Substitutions in a minibinder against a bacterial GAF domain

The surface this minibinder covers belongs to a bacterial GAF domain-containing protein. It is built mainly from two loops, one carrying a serine and an arginine and the other a nonpolar phenylalanine and proline, together with a helix that presents positive charges. All structures and outcomes here come from computation, and none was measured by experiment.

Target sequence: MDKITKYQQTANKVDLYFKDYEIDTIGKMSMIASMLINAFPEWIFCGFYRKTFEKQLEIGPYQSSIIPCGQIDFSRGVCGKSARTQKTVIVDNVMNFPGYISCDDKTVSEIVIPVVKNGELLAVLDIDGAIEGQFDKIDQKYLEIIVSYI

Starting binder, 86 residues: NRKVKQLYAQAMEADNQLYSLEKQLEKLGYGDKNPAFKAWRERAYPLITKLQDLAMAKVTDLDELESLVDDMQAAVKVGEAILAAN

Backbone model:
Amino acid sequence: MDKITKYQQTANKVDLYFKDYEIDTIGKMSMIASMLINAFPEWIFCGFYRKTFEKQLEIGPYQSSIIPCGQIDFSRGVCGKSARTQKTVIVDNVMNFPGYISCDDKTVSEIVIPVVKNGELLAVLDIDGAIEGQFDKIDQKYLEIIVSYI
Amino acid sequence: NRKVKQLYAQAMEADNQLYSLEKQLEKLGYGDKNPAFKAWRERAYPLITKLQDLAMAKVTDLDELESLVDDMQAAVKVGEAILAAN
């Protein structure tokens, strides 16, 4: 099944479930991370980092076999850049990203999507891949749609 | 361009050193209530984010990259001095 079809099916599931259930923000993040990793089991990590008052991200709901970094400052990492710019950041190879924070040995590429609600940053969705250049504008398009349900 | 690659490598090394120094100082109890540590972080953070932005934009201006490397290496020296005074 191609990537676009997987994303379309995932977005449809999110839409249906969030219409049928009264779900708070943490629950929505948990369900989205689960639906995404089930559609893309090859991803190393799929999870949310929640914004704190001190320009800091803290680990929220996630799906992975690894234990992620617990806290990420806005000045560091791909997550930090997405948080401070409120834009999706795609990194083809994390070894070329200055200030990359490594919490595992397998991550090669990364995409981070900001979760903005009512003009304010709530969280970032962080996704790690094992293949250089794994993420592109197609991933950005559908992941931005999916997180818009939060 | 080999010079551009060398400058980015030097800046990335300085960034790694800044991160390592920050973590070592935090383990020793340094935080934003310490004026030298706070001033050092305020000096370092715009350099770190500038490096990220230049790298993502694939900037090749040698003067700009050389200035950034110099500023980051100077910030490393300040962090080293704080650590050595402990």
């Amino acid at each position: 099944m191609d990537k676009i079809t997987k994303y379309q099916q995932t977005a449809n599931k999110v839409d249906l479930y969030f219409k049928d259930y009264e779900i708070d923000t943490i629950g929505k993040m948990s369900m989205i991370a689960s639906m995404l990793i089930n559609a893309f089991p090859e991803w190393i990590f799929c999870g949310f980092y929640r914004k704190t008052f001190e320009k800091q991200l803290e680990i929220g709901p996630y799906q992975s076999s690894i234990i992620p970094c617990g806290q990420i400052d806005f000045s560091r990492g791909v997550c930090g850049k997405s948080a401070r710019t409120q834009k999706t950041v795609i990194v083809d190879n994390v070894m070329n990203f200055p200030g990359y924070i490594s919490c595992d040995d397998k991550t090669v590429s990364e995409i981070v999507i900001p979760v903005v609600k009512n003009g304010e940053l709530l969280a970032v969705l962080d996704i790690d891949g094992a293949i250089e250049g794994q993420f592109d504008k197609i991933d950005q398009k559908y992941l931005e749609i999916i997180v818009s349900y939060i | 361009n080999r010079k551009v690659k060398q400058l980015y490598a030097q800046a990335m090394e300085a960034d790694n050193q800044l991160y390592s120094l920050e973590k070592q100082l935090e383990k020793l109890g340094y935080g934003d209530k310490n004026p030298a540590f706070k001033a050092w972080r305020e000096r370092a953070y715009p350099l770190i984010t500038k490096l990220q932005d230049l790298a993502m934009a694939k900037v090749t201006d040698l003067d700009e990259l050389e200035s950034l490397v110099d500023d980051m290496q100077a910030a490393v020296k300040v962090g080293e001095a704080i650590l050595a005074a402990n």

From binder helix 1, M12 rests on target P98, while D15 and Y19 meet target R76. Binder helix 2 lies across target S75, F97 and P98, and its D53 forms salt bridges with target K81 and R84. This design is the first running best.

Mutant 1. The substitution is D to E at position 15 in helix 1, where the aspartate forms a salt bridge with target R76 and a hydrogen bond to the backbone of target G99. It is predicted to be a large loss for binding. The mutant cannot be placed reliably on the target. Since the charge is unchanged, the extra methylene may carry the carboxylate out of register with its partners.

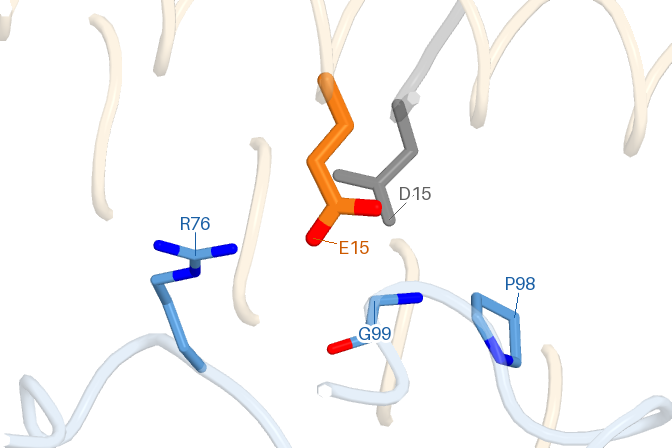
D to E at binder position 15, with the old side chain in gray, the new one in orange, and target R76, P98 and G99 in blue. Throughout, dashed lines are the polar contacts of just the one model drawn; the discussion ignores those that don't recur across predictions.

Mutant 2. Y to F at position 19 in helix 1 comes with L to F at position 51 in helix 2. The old residues touch target R76 and P98, respectively. Swapping in both is expected to weaken binding. No dependable binding geometry emerges, and either the missing hydroxyl or the added bulk beside P98 could be responsible.

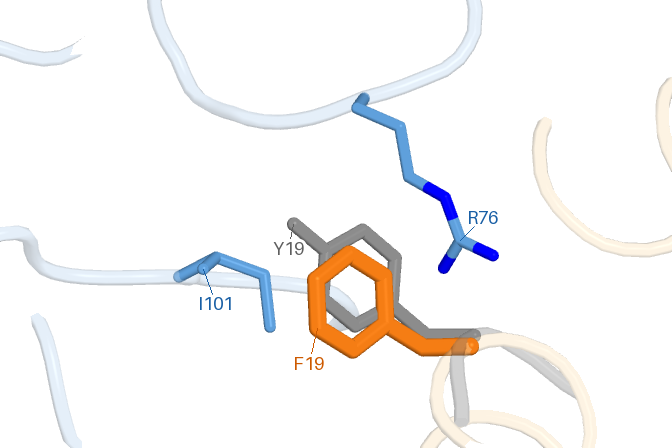
Y to F at binder position 19, with target R76 and I101.

Mutant 3. D to E at position 15, the partner of target R76 and G99, is paired with Q to F at position 52. This helix 2 glutamine hydrogen-bonds to target R84 and the S75 backbone, and lies against target F97 and P98. The mutant's affinity is estimated to be far lower than that of the running best, and its placement is uncertain. Phenylalanine cannot supply those hydrogen bonds, but E15 is so damaging alone that the cost of F52 is unknown.

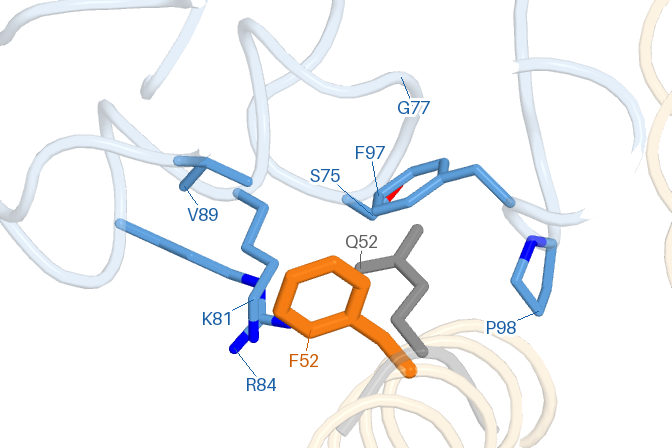
Q to F at binder position 52, laid onto the earlier design's pose, with target S75, R84, F97 and P98.

Mutant 4. D to R at position 15 reverses the charge facing target R76 and G99. The substitution is modelled as a large loss for binding. There is no trustworthy complex to inspect, but a long, positive side chain would plausibly crowd the site and repel R76.

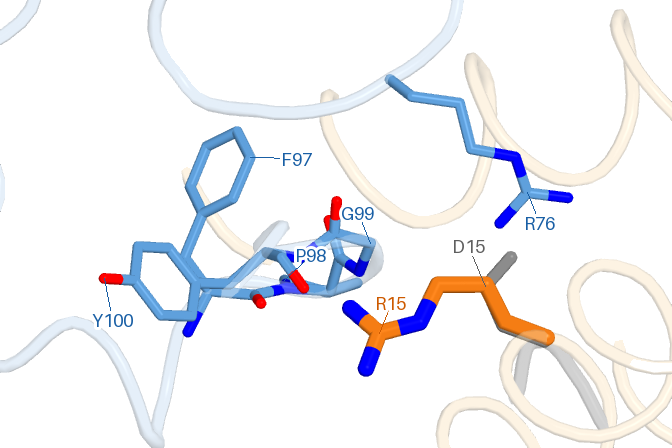
D to R at binder position 15, overlaid on the earlier design's pose, with target R76, P98 and G99.

Mutant 5. Helix 2 takes A to F at position 55, which touches target P98, and M to E at position 56, which touches target K81 and F97. Swapping in the pair is predicted to leave an about equally good binder, and neither is kept. Binder F55 still meets P98, and binder E56 forms a salt bridge with K81 as binder D53 loses its own. Binder E22 also pairs with target R76. The new charge pairs may simply offset the lost bridge and methionine packing.

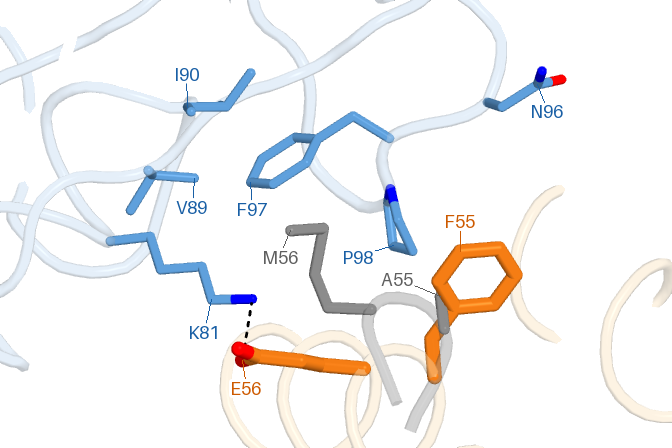
M to E at binder position 56 and A to F at position 55, with target K81, F97 and P98.

Mutant 6. D to S at position 15 puts a small, neutral side chain in place of the acid that holds target R76 and G99. Affinity is estimated to be lower than that of the running best, still the starting design. The binding mode is unresolved, though serine presumably gives up the salt bridge without offering anything in return.

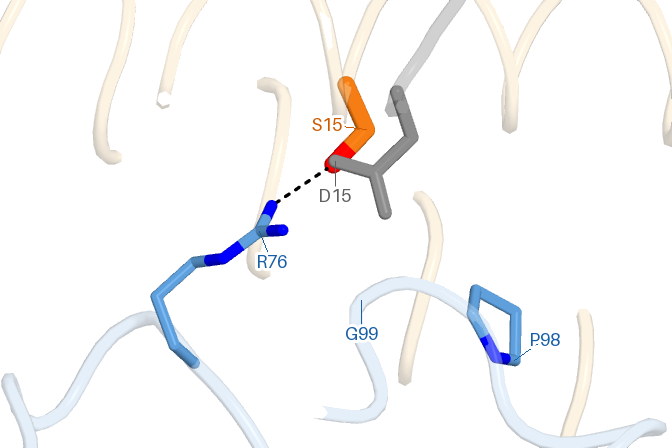
D to S at binder position 15, with target R76, P98 and G99.

Mutant 7. D to E at position 32 lengthens a binder loop residue that has no lasting contact with the target. It is a predicted gain for binding, and this mutant becomes the running best. The glutamate finds no regular partner either, and binder Q52 stops touching target P98, so the contacts do not explain the gain.

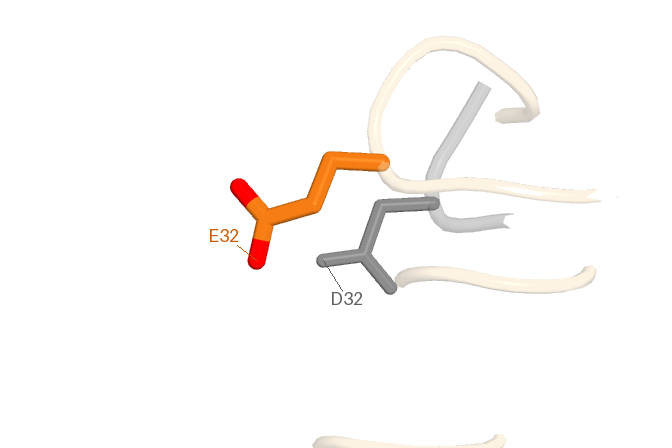
D to E at binder position 32, with no target residue near enough to draw.

Mutant 8. With binder E32 in place, D to Y at position 15 trades the acid bound to target R76 and G99 for an aromatic ring. Swapping in tyrosine is expected to leave a much weaker binder. The mutant settles into no convincing position, perhaps because the salt bridge is gone and the ring fits poorly in the existing arrangement.

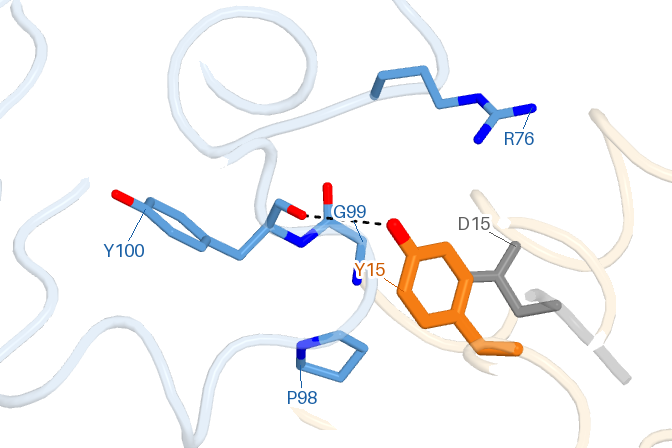
D to Y at binder position 15, with target R76, P98, G99 and Y100.

Mutant 9. D to Y at position 15 again replaces the partner of target R76 and G99, now alongside E to D at position 42, a helix 2 site without a consistent target contact. Affinity is estimated to be far higher than that of the running best, and both substitutions are carried forward. The binder shifts, and its Y15 hydrogen-bonds to the target S75 backbone while resting on G99. Binder Y19 gains a hydrogen bond and packing with target D73, and binder E22 bonds to target S75. Binder R41, I48 and T49 give up their former interactions with target D73, R76 and R84, respectively. Only D42 distinguishes this from mutant 8, so it may permit an arrangement that suits tyrosine. The contacts do not show how, and D42 is not tested alone.

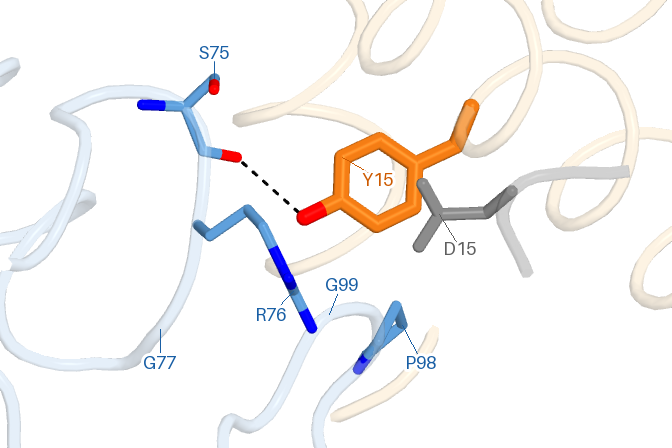
D to Y at binder position 15, with target S75, R76, P98 and G99.

Mutant 10. E to D at position 32 restores the original loop residue. In the shifted complex, binder E32 touches target E54 and makes a backbone hydrogen bond to it, despite their like charges. The substitution is computed to be roughly binding-neutral, so E32 stays. Aspartate keeps the same contacts, probably because a backbone bond depends little on side-chain length.

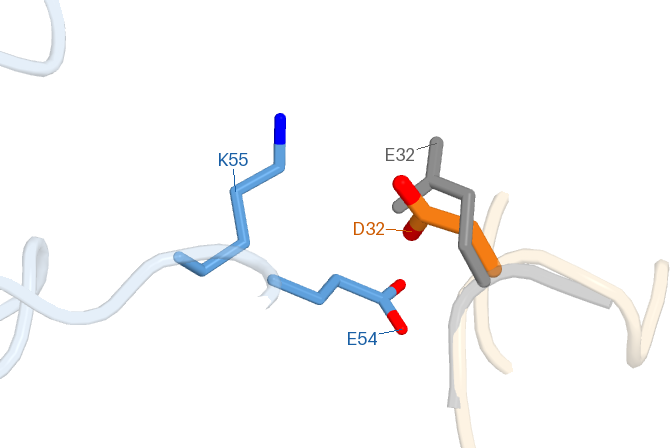
E to D at binder position 32, with target E54 and K55.

Mutant 11. Helix 2 receives I to Q at position 48, which only grazes target S75 and R84, and T to Y at position 49, which hydrogen-bonds to R84. Swapping in the two is predicted to leave a weaker binder. Binder Q48 has no stable partner, and Y49 leans on target S75 and R84 without the hydrogen bond. Binder Y15 and M56 gain packing, but Y19 loses its packing against target D73, and binder E22 and E32 lose their bonds to target S75 and E54. The larger ring may nudge the binder aside, although the two substitutions cannot be separated.

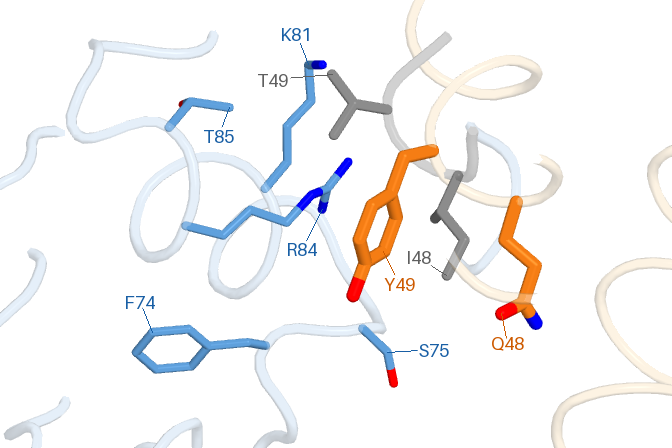
T to Y at binder position 49 and I to Q at position 48, with target S75, K81 and R84.

Mutant 12. E to D at position 22 shortens the helix 1 residue that hydrogen-bonds to target S75. The estimated affinity is far below that of the running best. The bond is lost, and the new carboxylate sits near target D73. Binder Y19 also loses its hydrogen bond to D73, although binder Y15 gains one to target R76. Glutamate's reach probably lets it meet the serine while avoiding repulsion.

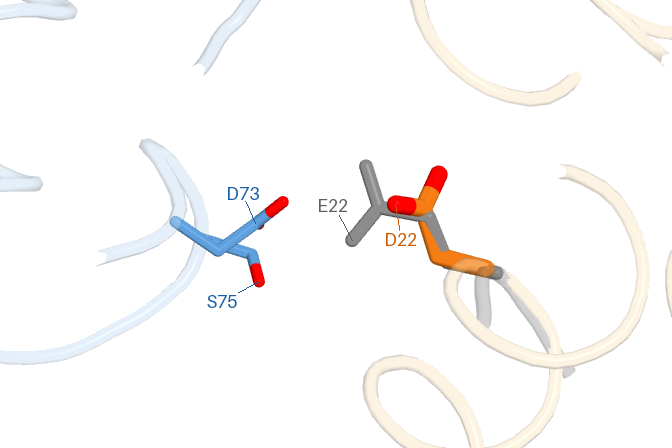
E to D at binder position 22, with target D73 and S75.

Mutant 13. Y to F at position 19 is combined with R to V at position 41 in helix 2. The tyrosine lies against target D73 and R76 and hydrogen-bonds to D73, while the arginine forms a salt bridge with target E54 and touches K55. The pair is predicted to be about binding-neutral and is not kept. Binder F19 and V41 retain the packing without the polar bonds, suggesting that those bonds add little net benefit.

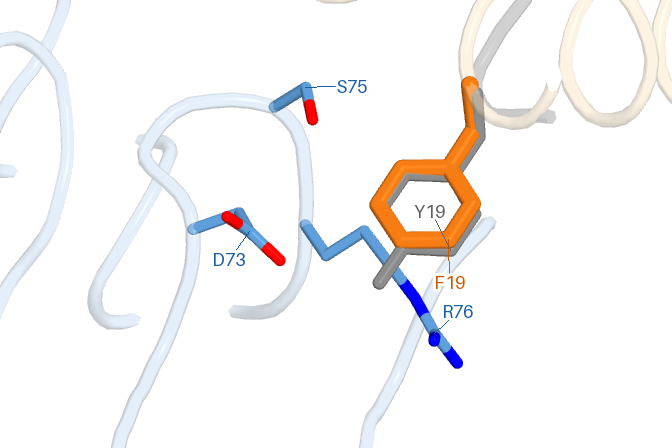
Y to F at binder position 19, with target D73, S75 and R76.

Mutant 14. K to A at position 23 removes a helix 1 lysine that touches target D73 and forms a salt bridge with it. Swapping in alanine is expected to leave binding much as it is, so the running best stands. Alanine falls out of contact, while binder Y19 gains a hydrogen bond to target R76 and binder I48 meets target R84. These may compensate, or the bridge may be worth little in competition with water.

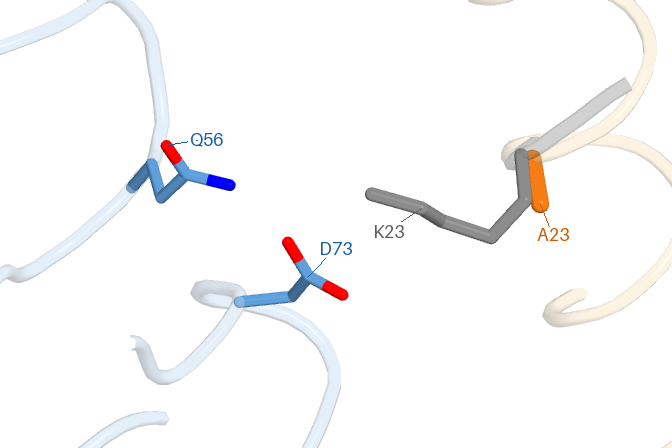
K to A at binder position 23, with target Q56 and D73.

Mutant 15. I to V at position 48 trims a residue that brushes target S75 and R84, and L to F at position 51 enlarges one resting on target P98. Affinity is estimated to be far lower than that of the running best, with no reliable placement of the binder. F51 also appears in mutant 2, which suggests crowding at the proline, but neither mutant isolates it.

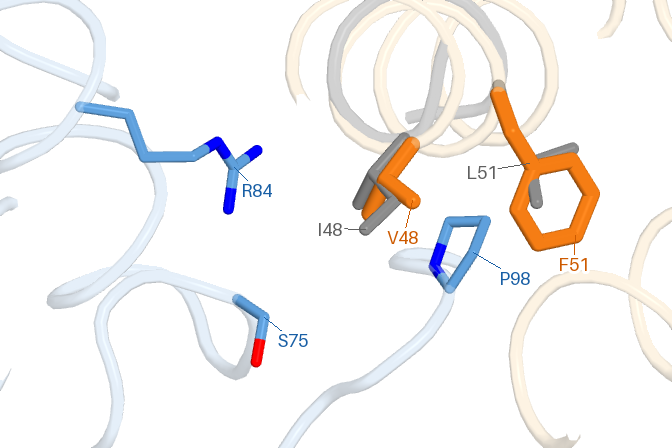
I to V at binder position 48 and L to F at position 51, laid onto the earlier design's pose, with target S75, R84 and P98.

Mutant 16. R to D at position 41 reverses the charge of the residue that pairs with target E54 and touches K55. It is a predicted loss for binding. Binder D41 forms a salt bridge with K55, which binder E32 now touches too, but binder Y45 loses contact with target F74. Since valine is tolerated in mutant 13, the cause is less likely the missing arginine than disturbed packing or another acid near target E54.

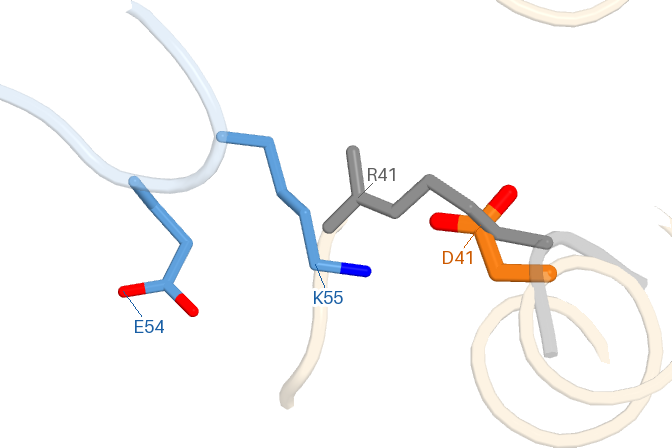
R to D at binder position 41, with target E54 and K55.

The best design overall is mutant 9, predicted to bind far better than the start. It carries D to Y at position 15, D to E at position 32 and E to D at position 42.

Final binder: NRKVKQLYAQAMEAYNQLYSLEKQLEKLGYGEKNPAFKAWRDRAYPLITKLQDLAMAKVTDLDELESLVDDMQAAVKVGEAILAAN

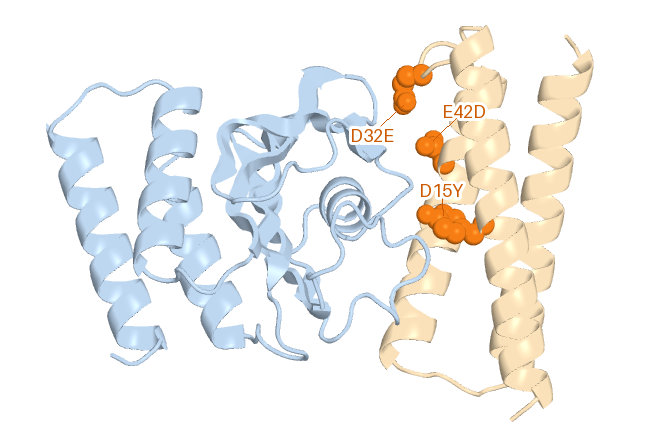
The final complex, with the target in pale blue, the binder in pale orange, and side chains that differ from the start as orange spheres.

Against this target, the predictions favor a binder that covers the nonpolar patch at target F97 and P98 and meets the surrounding polar groups with side chains of suitable length. Binder M12, L51, A55 and M56 provide the cover, and Y45 lies across target F74 and S75. Toward the target's positive helix, the favored design has hydrogen-bonding T49 and Q52 for R84 and acidic D53 for K81. Target S75 is best served by a long acid at binder position 22 and tyrosine at 15, the latter only together with D42. Otherwise, aspartate at 15 outperforms every replacement tried.

The salt bridges from binder positions 23 and 41 appear dispensable, and either acid suits position 32 in the final arrangement. The predictions disfavor aspartate at 22 or 41 and, less certainly because they come only in paired substitutions, aromatic rings at 49 or 51.